The target was a divalent ion tolerance protein from Leptospira.

Target sequence: MEFEIEYVTVYTTFPSKAEAKETAKILVTEKLAACANLIDQMESIYVWNEQLEETTEVVCLLKTTMEKSEPLIQRIRDLHSYDIPCIVGWPILKGNPSYLDWIRKSL

Starting nanobody (VHH), numbered sequentially along the chain: QVQLVESGGGLVQAGGSLRLSCAASGFTLSKYVVWWYRQAPGKEREWVAAILIKSGVTWYADSVKGRFTISRDNAKNTVYLQMNSLKPEDTAVYYCNVQRYVFPHLLSEYWGQGTQVTVSA

A model of the two together, with the target as the first chain:
Amino acid sequence: MEFEIEYVTVYTTFPSKAEAKETAKILVTEKLAACANLIDQMESIYVWNEQLEETTEVVCLLKTTMEKSEPLIQRIRDLHSYDIPCIVGWPILKGNPSYLDWIRKSL
Amino acid sequence: QVQLVESGGGLVQAGGSLRLSCAASGFTLSKYVVWWYRQAPGKEREWVAAILIKSGVTWYADSVKGRFTISRDNAKNTVYLQMNSLKPEDTAVYYCNVQRYVFPHLLSEYWGQGTQVTVSA
């Protein structure tokens, strides 16, 4: 069976709404993503120095094409204040055709 | 001893300019995001400009875009805020803030003590 991934959602998280919003504006303006969805007040739970820590982050969901996903990821790395930012791609297997067409036209 | 020292505040008439400085000592700014915040009497502290030192990328709040410019001088371990076309609503105490993350942990954050900017009509 052969399949082809044409569209990707890139997931990344930021330590503040200001950083997330301004980074998203750059990425959309540079046509690396068609749009960005920001979700504030995300709770992160992790271990630091053997202690359980909790903090608040902002989720950023970026819609793009497979072809633009690698330059998008690299650009996020360059703009991000984290040393090892969470940046992962999720393939979009199916979607509303007119919305998917809009993603491509926006890039 | 880690220290951030703001300077350059003062009284200025509307339409005037000021340049604020934030000088860091006891550490280098190279891995930090530097923020300028301001707080007017009776209002919440709000960010106005930021620079990611490693890349030189800058961000501005909508209220100051086109009027304020943030810049860095790595040799002097200092960040500047050039404020042009000042308005009475820019009157506030301006604070320098620096943050460094080792994902997702906030490794260090420092605040300066602030510098007063007063813009008269």

All structures and binding effects described here were computed, and experiments might show something different.

## Variant 1: position 59

The first mutation was W to Y at position 59, in the binder's CDR2, where tryptophan lay against the target's helical residues E19 and E22. It was predicted to be harmless but offered no gain, so the starting design remained the parent sequence. Tyrosine kept both contacts, suggesting that a smaller aromatic ring could cover these glutamates. Elsewhere, binder R100 gained a salt bridge to target D83, while binder D62 lost one to target K25.

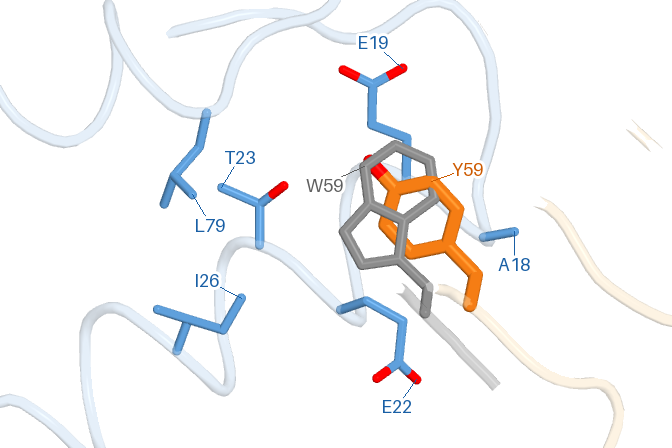
W to Y at position 59, with the old side chain in gray, the new one in orange and target residues, including E19 and E22, in blue. Each close-up shows one of several predicted models, with close polar atoms joined by dashes; the text goes by what most predictions agree on, which may be fewer bonds.

## Variant 2: position 103

In CDR3, the mutation F to I at position 103 replaced a residue that contacted target Y82, I84 and C86 and made a backbone hydrogen bond to target D83. The variant ranked level with the parent sequence. Isoleucine lay against target Y46 and W48 instead, so the original contacts of the phenylalanine appeared replaceable.

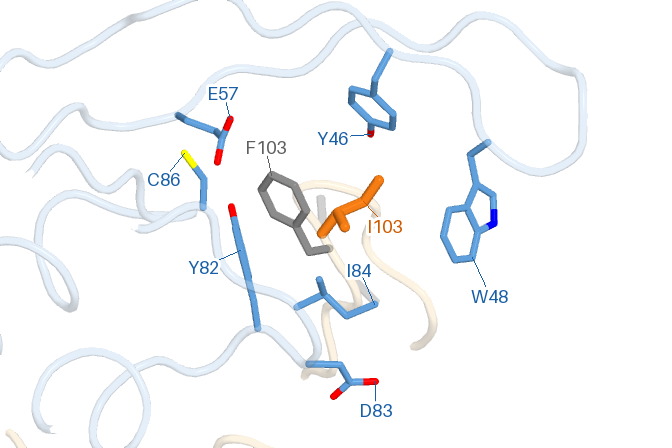
F to I at position 103, with target Y46, W48, Y82, I84 and C86.

## Variant 3: position 52

Binder L52, in CDR2, rested against S81 in a target loop. Changing L to H at position 52 was predicted to destabilize the complex. Histidine touched target L79 and hydrogen-bonded to the backbone of target D78, L79 and H80, while binder D62 lost its salt bridge. The new bonds may not have repaid the cost of withdrawing a polar ring from water.

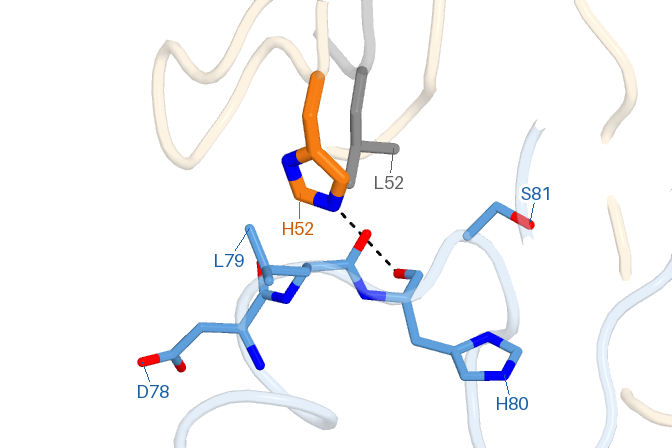
L to H at position 52, beside target D78, L79, H80 and S81.

## Variant 4: position 52

The mutation L to F at position 52 put a nonpolar ring in place of the leucine that touched target S81. This variant was predicted to bind worse than the parent sequence. Phenylalanine contacted target E19, L79 and H80 rather than S81. Hydrophobicity alone thus seemed insufficient, and the shape of leucine probably mattered.

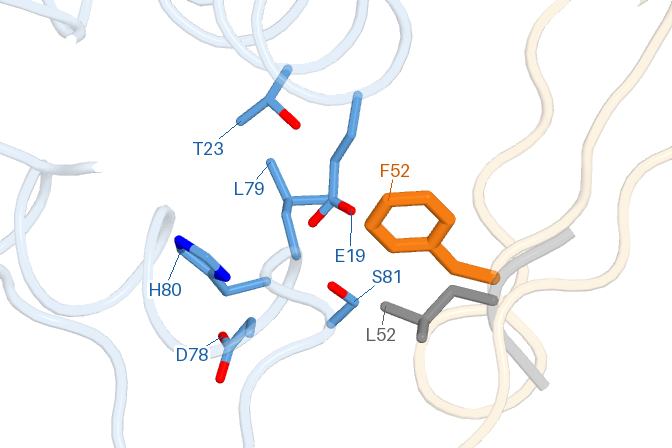
L to F at position 52, with target E19, L79, H80 and S81.

## Variant 5: position 55

Binder S55, also in CDR2, only grazed target D78. With S to V at position 55, the design ranked lower. Valine made the same marginal contact, so the contacts did not explain the result. A branched, nonpolar side chain may have been less suited to the loop's conformation or its exposure to water.

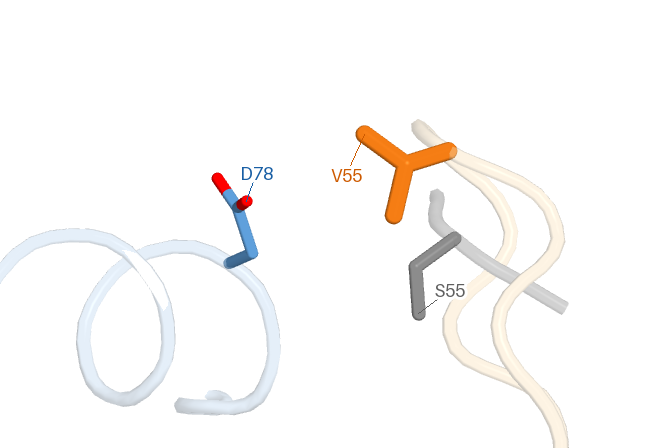
S to V at position 55, near target D78.

## Variant 6: position 105

In CDR3, H105 lay against target W48 and hydrogen-bonded to target W48 and E53. The mutation H to M at position 105 was predicted to be damaging. Methionine still touched both residues but made neither hydrogen bond, and binder F103 lost its contacts with target Y82 and D83. A flexible, nonpolar chain was probably a poor substitute for a polar ring here.

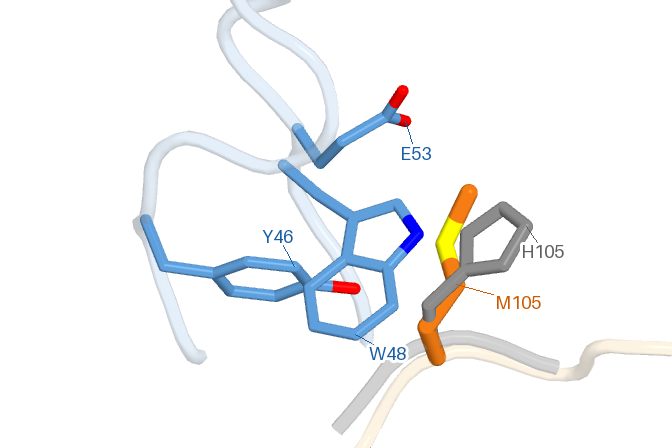
H to M at position 105, with target Y46, W48 and E53.

## Variant 7: position 105

The next mutation, H to Y at position 105, again replaced the histidine bonded to target W48 and E53. It was predicted to be tolerated, without an advantage. Tyrosine contacted target Y46, W48 and E53 and formed a backbone hydrogen bond to Y46, while the backbones of binder Y101 and V102 bonded to that of target D83. The contrast with methionine suggested a preference for a polar aromatic side chain.

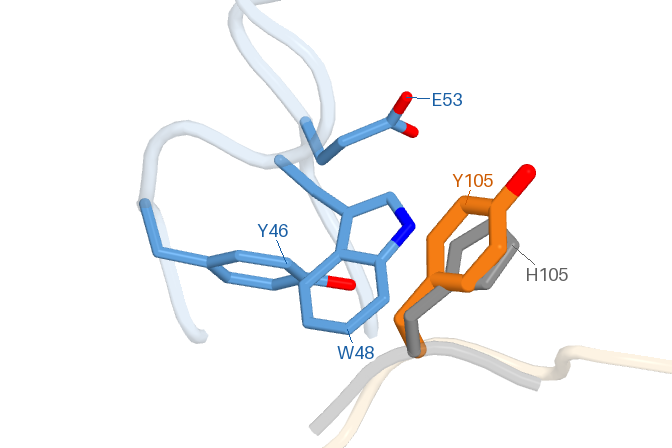
H to Y at position 105, beside target Y46, W48 and E53.

## Variant 8: position 101

Binder Y101, in CDR3, sat against target P15 and Y82. Changing Y to W at position 101 left the ranking essentially unchanged. Tryptophan reached the same partners and no others, so its additional ring area apparently went unused.

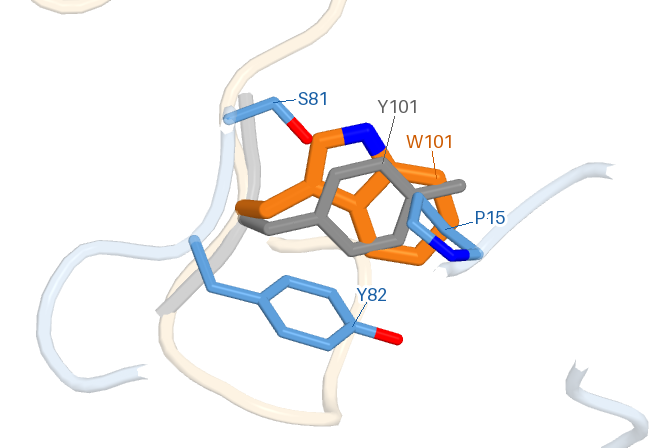
Y to W at position 101, with target P15, S81 and Y82.

## Variant 9: position 52

The mutation L to R at position 52 introduced a long, positively charged side chain where leucine met target S81. The variant ranked far lower than the parent sequence. Its placement on the target could not be predicted reliably, so no new contacts could be assigned. The result was consistent with a site that favored a compact, nonpolar residue.

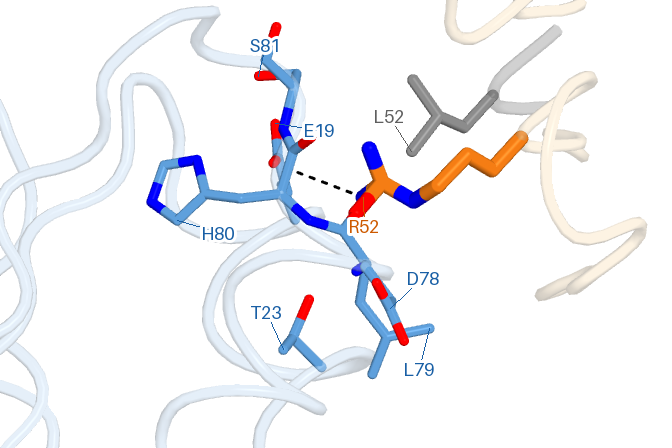
L to R at position 52, with target E19, L79, H80 and S81.

## Variant 10: position 103

Changing F to Y at position 103 added a hydroxyl to the ring that contacted target Y82, I84 and C86. The predicted effect was neutral. Tyrosine kept the contacts with target Y82 and I84 and the backbone hydrogen bond to D83, but no longer touched C86. The hydroxyl seemed to find no useful partner.

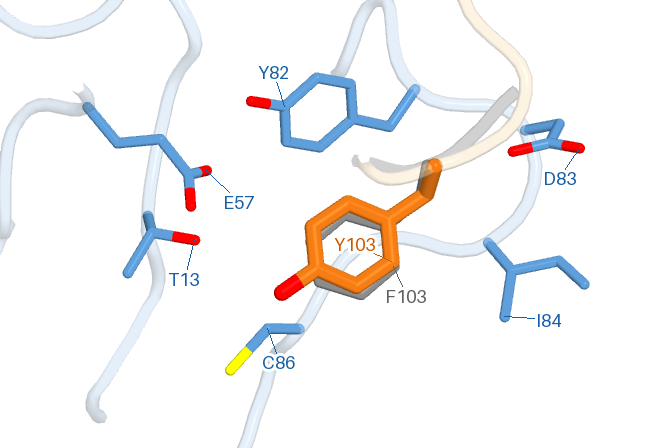
F to Y at position 103, beside target Y82, D83, I84 and C86.

## Variant 11: position 57

Binder V57, in CDR2, touched target L79. The mutation V to L at position 57 was predicted to stabilize the complex, and this variant became the parent sequence. Leucine lay against I26 on a target helix, and binder W59 gained contact with target A18. Binder R100 formed a salt bridge with target D83, and binder Y101 made a backbone hydrogen bond to the same residue, while binder D62 lost its salt bridge.

Much of this rearrangement, including contact between position 57 and target I26, had also appeared in variant 1 without benefit. The gain therefore more plausibly came from the longer side chain fitting this hydrophobic patch better.

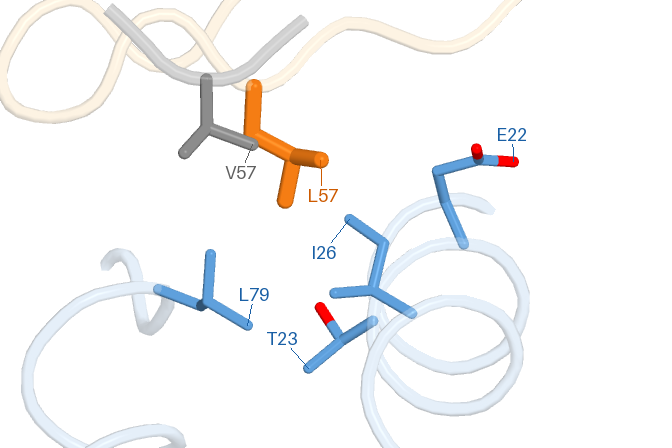
V to L at position 57, with target E22, T23, I26 and L79.

## Variant 12: position 52

In the new parent sequence, L52 still rested on target S81. The mutation L to N at position 52 was predicted to be harmful. Asparagine preserved that contact and hydrogen-bonded to the backbone of target L79, but binder R100 and Y101 lost their bonds to target D83. As with histidine, hydrogen bonding apparently could not make up for the nonpolar fit of leucine.

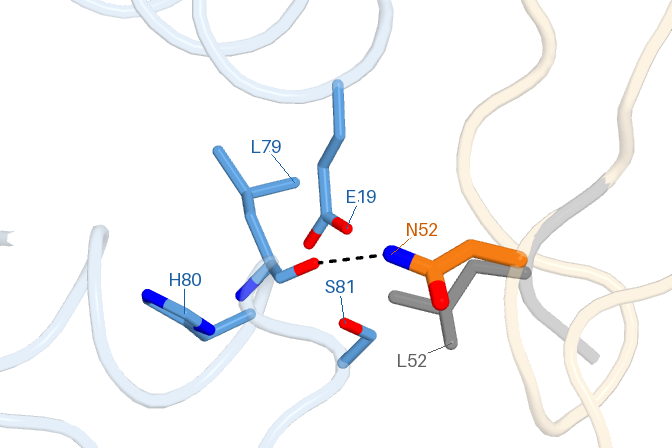
L to N at position 52, near target L79, H80 and S81.

## Variant 13: position 35

Binder W35, in CDR1, touched target S16 in the parent sequence. A variant carrying W to N at position 35 ranked about the same. Asparagine made no consistent contact with the target, which suggested that the large tryptophan had contributed little.

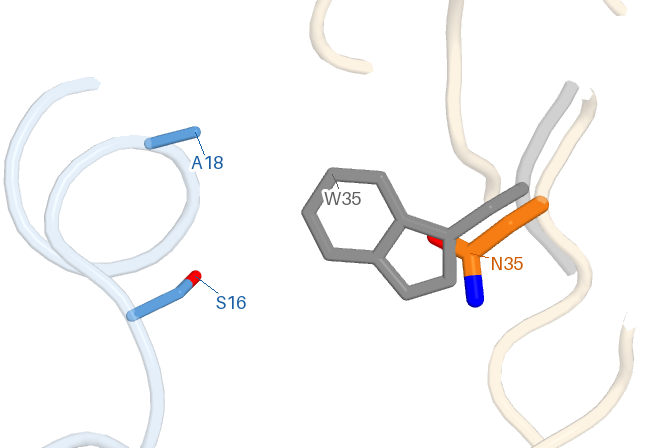
W to N at position 35, with target S16 and A18.

## Variant 14: position 101

The mutation Y to F at position 101 removed the hydroxyl from a residue that lay against target P15 and Y82 and bonded, backbone to backbone, with target D83. The change was predicted to be harmless. Phenylalanine retained all these interactions. Taken with the tryptophan variant, this implied that an aromatic ring was sufficient.

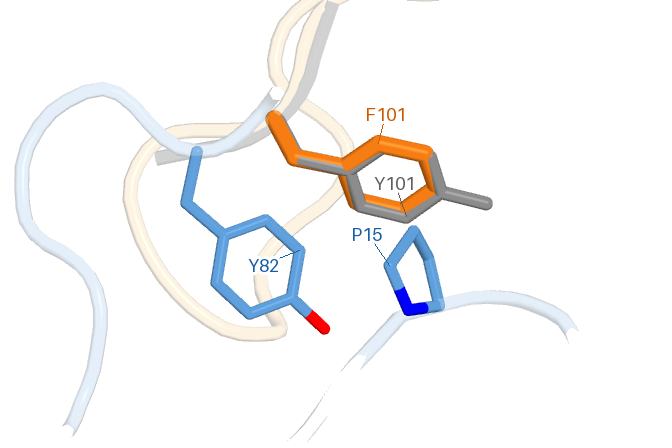
Y to F at position 101, beside target P15 and Y82.

## Variant 15: position 54

Binder K54, in CDR2, hydrogen-bonded to the backbone of target R77 and H80, at the end of a helix. Reversing its charge, with K to E at position 54, was predicted to destabilize the complex severely. Glutamate found no lasting partner, and the bonds from binder R100 and Y101 to target D83 disappeared. Lysine can donate hydrogen bonds to the carbonyl oxygens exposed at a helix's C-terminal end, whereas glutamate cannot and was probably repelled by them.

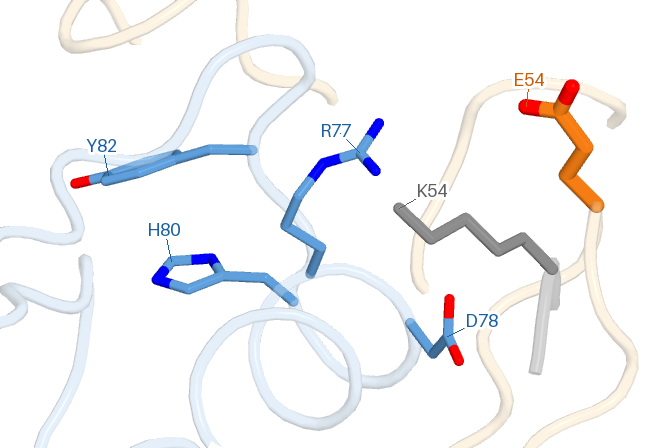
K to E at position 54, with target R77, D78, H80 and Y82.

## Variant 16: position 103

With F to L at position 103, an aliphatic side chain replaced the ring that touched target Y82, I84 and C86. The variant was predicted to bind about as well as the parent sequence. Leucine kept only the contact with target I84, further suggesting that the ring brought little net benefit.

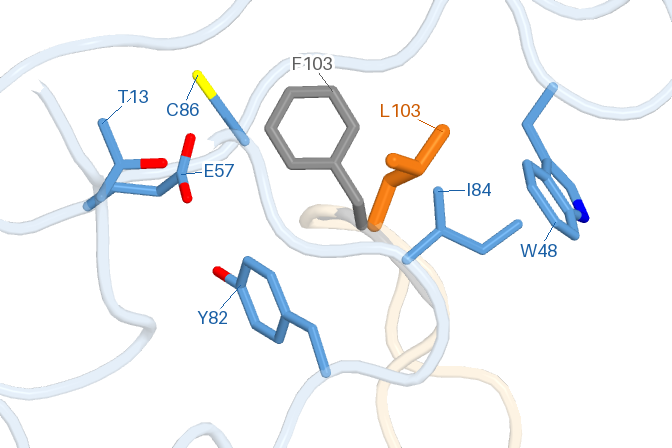
F to L at position 103, near target Y82, I84 and C86.

## Variant 17: position 104

Binder P104, in CDR3, sat against the target's strand residues Y46, T55 and E57 and its loop residue Y82. The mutation P to L at position 104 was predicted to be tolerated, with no improvement. Leucine kept the same partners, and binder H105 gained a hydrogen bond to target Y46. Nonpolar contact seemed to be enough without the rigidity of proline.

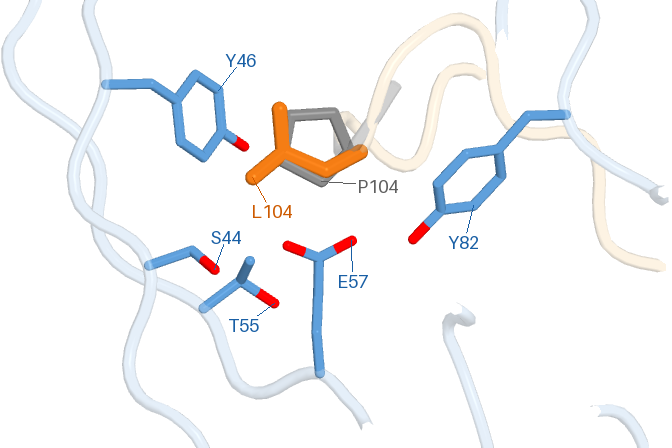
P to L at position 104, with target Y46, T55, E57 and Y82.

## Variant 18: position 103

Changing F to G at position 103 removed the side chain that contacted target Y82, I84 and C86. This was predicted to be advantageous, and the variant became the parent sequence. Glycine only brushed target Y82 and I84, while binder P104 gained a backbone hydrogen bond to target Y46 and lost contact with target T55. Since isoleucine, tyrosine and leucine had all been neutral, the benefit may have come from glycine's backbone freedom or lack of bulk, which could let CDR3 settle against the target strand.

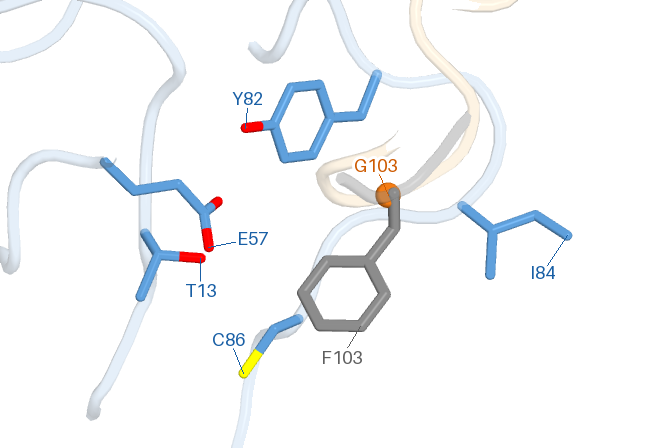
F to G at position 103, with target E57, Y82, I84 and C86.

## Variant 19: position 99

Binder Q99, in CDR3, had no persistent contact with the target. The mutation Q to K at position 99 made no appreciable difference to the ranking and was not retained. Lysine also lacked a partner, probably because it lay too far from the target's acidic residues.

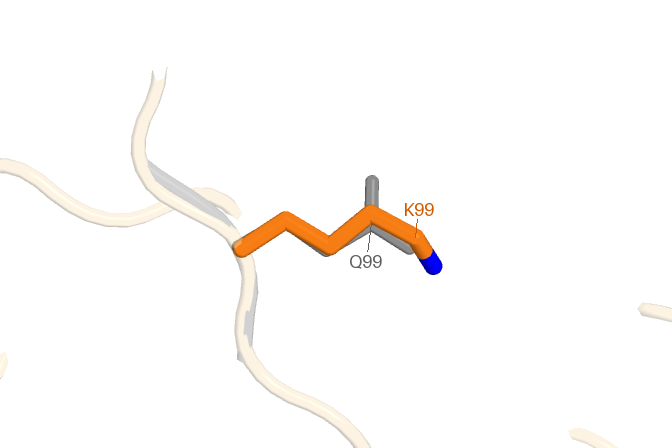
Q to K at position 99, with no target residue close enough to be drawn.

## Final design and target preferences

The best design combined V to L at position 57 with F to G at position 103. It ranked far higher than the starting nanobody, and its interface was predicted with confidence.

Final sequence: QVQLVESGGGLVQAGGSLRLSCAASGFTLSKYVVWWYRQAPGKEREWVAAILIKSGLTWYADSVKGRFTISRDNAKNTVYLQMNSLKPEDTAVYYCNVQRYVGPHLLSEYWGQGTQVTVSA

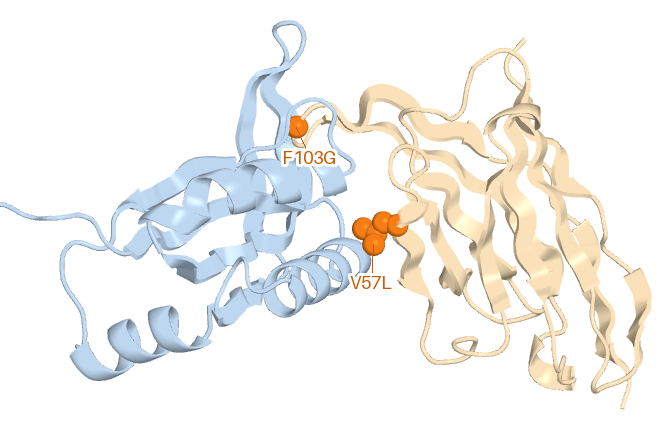
The final complex, with the target in pale blue, the binder in pale orange and the mutated positions 57 and 103 as orange spheres.

The predictions favored an interface carried mainly by CDR2 and CDR3. In CDR2, they favored leucine at position 52 against target S81, lysine at 54 bonded to the backbone of target R77 and H80, and leucine at 57 reaching target I26. Either tryptophan or tyrosine at 59 covered target E19 and E22.

In CDR3, every aromatic residue tried at position 101 suited target P15 and Y82, and binder R100 and Y101 engaged target D83 in the final model. The predictions favored glycine at 103, accepted proline or leucine at 104, and preferred a polar ring, histidine or tyrosine, at 105 beside target W48 and E53.

The changes to avoid, according to these predictions, were an acidic residue at binder position 54, an aromatic, polar or charged replacement at 52, valine at 55 and methionine at 105. Overall, the target appeared to favor well-fitted nonpolar side chains, a positive hydrogen-bond donor at its helix end and a small, flexible residue within the binder's CDR3.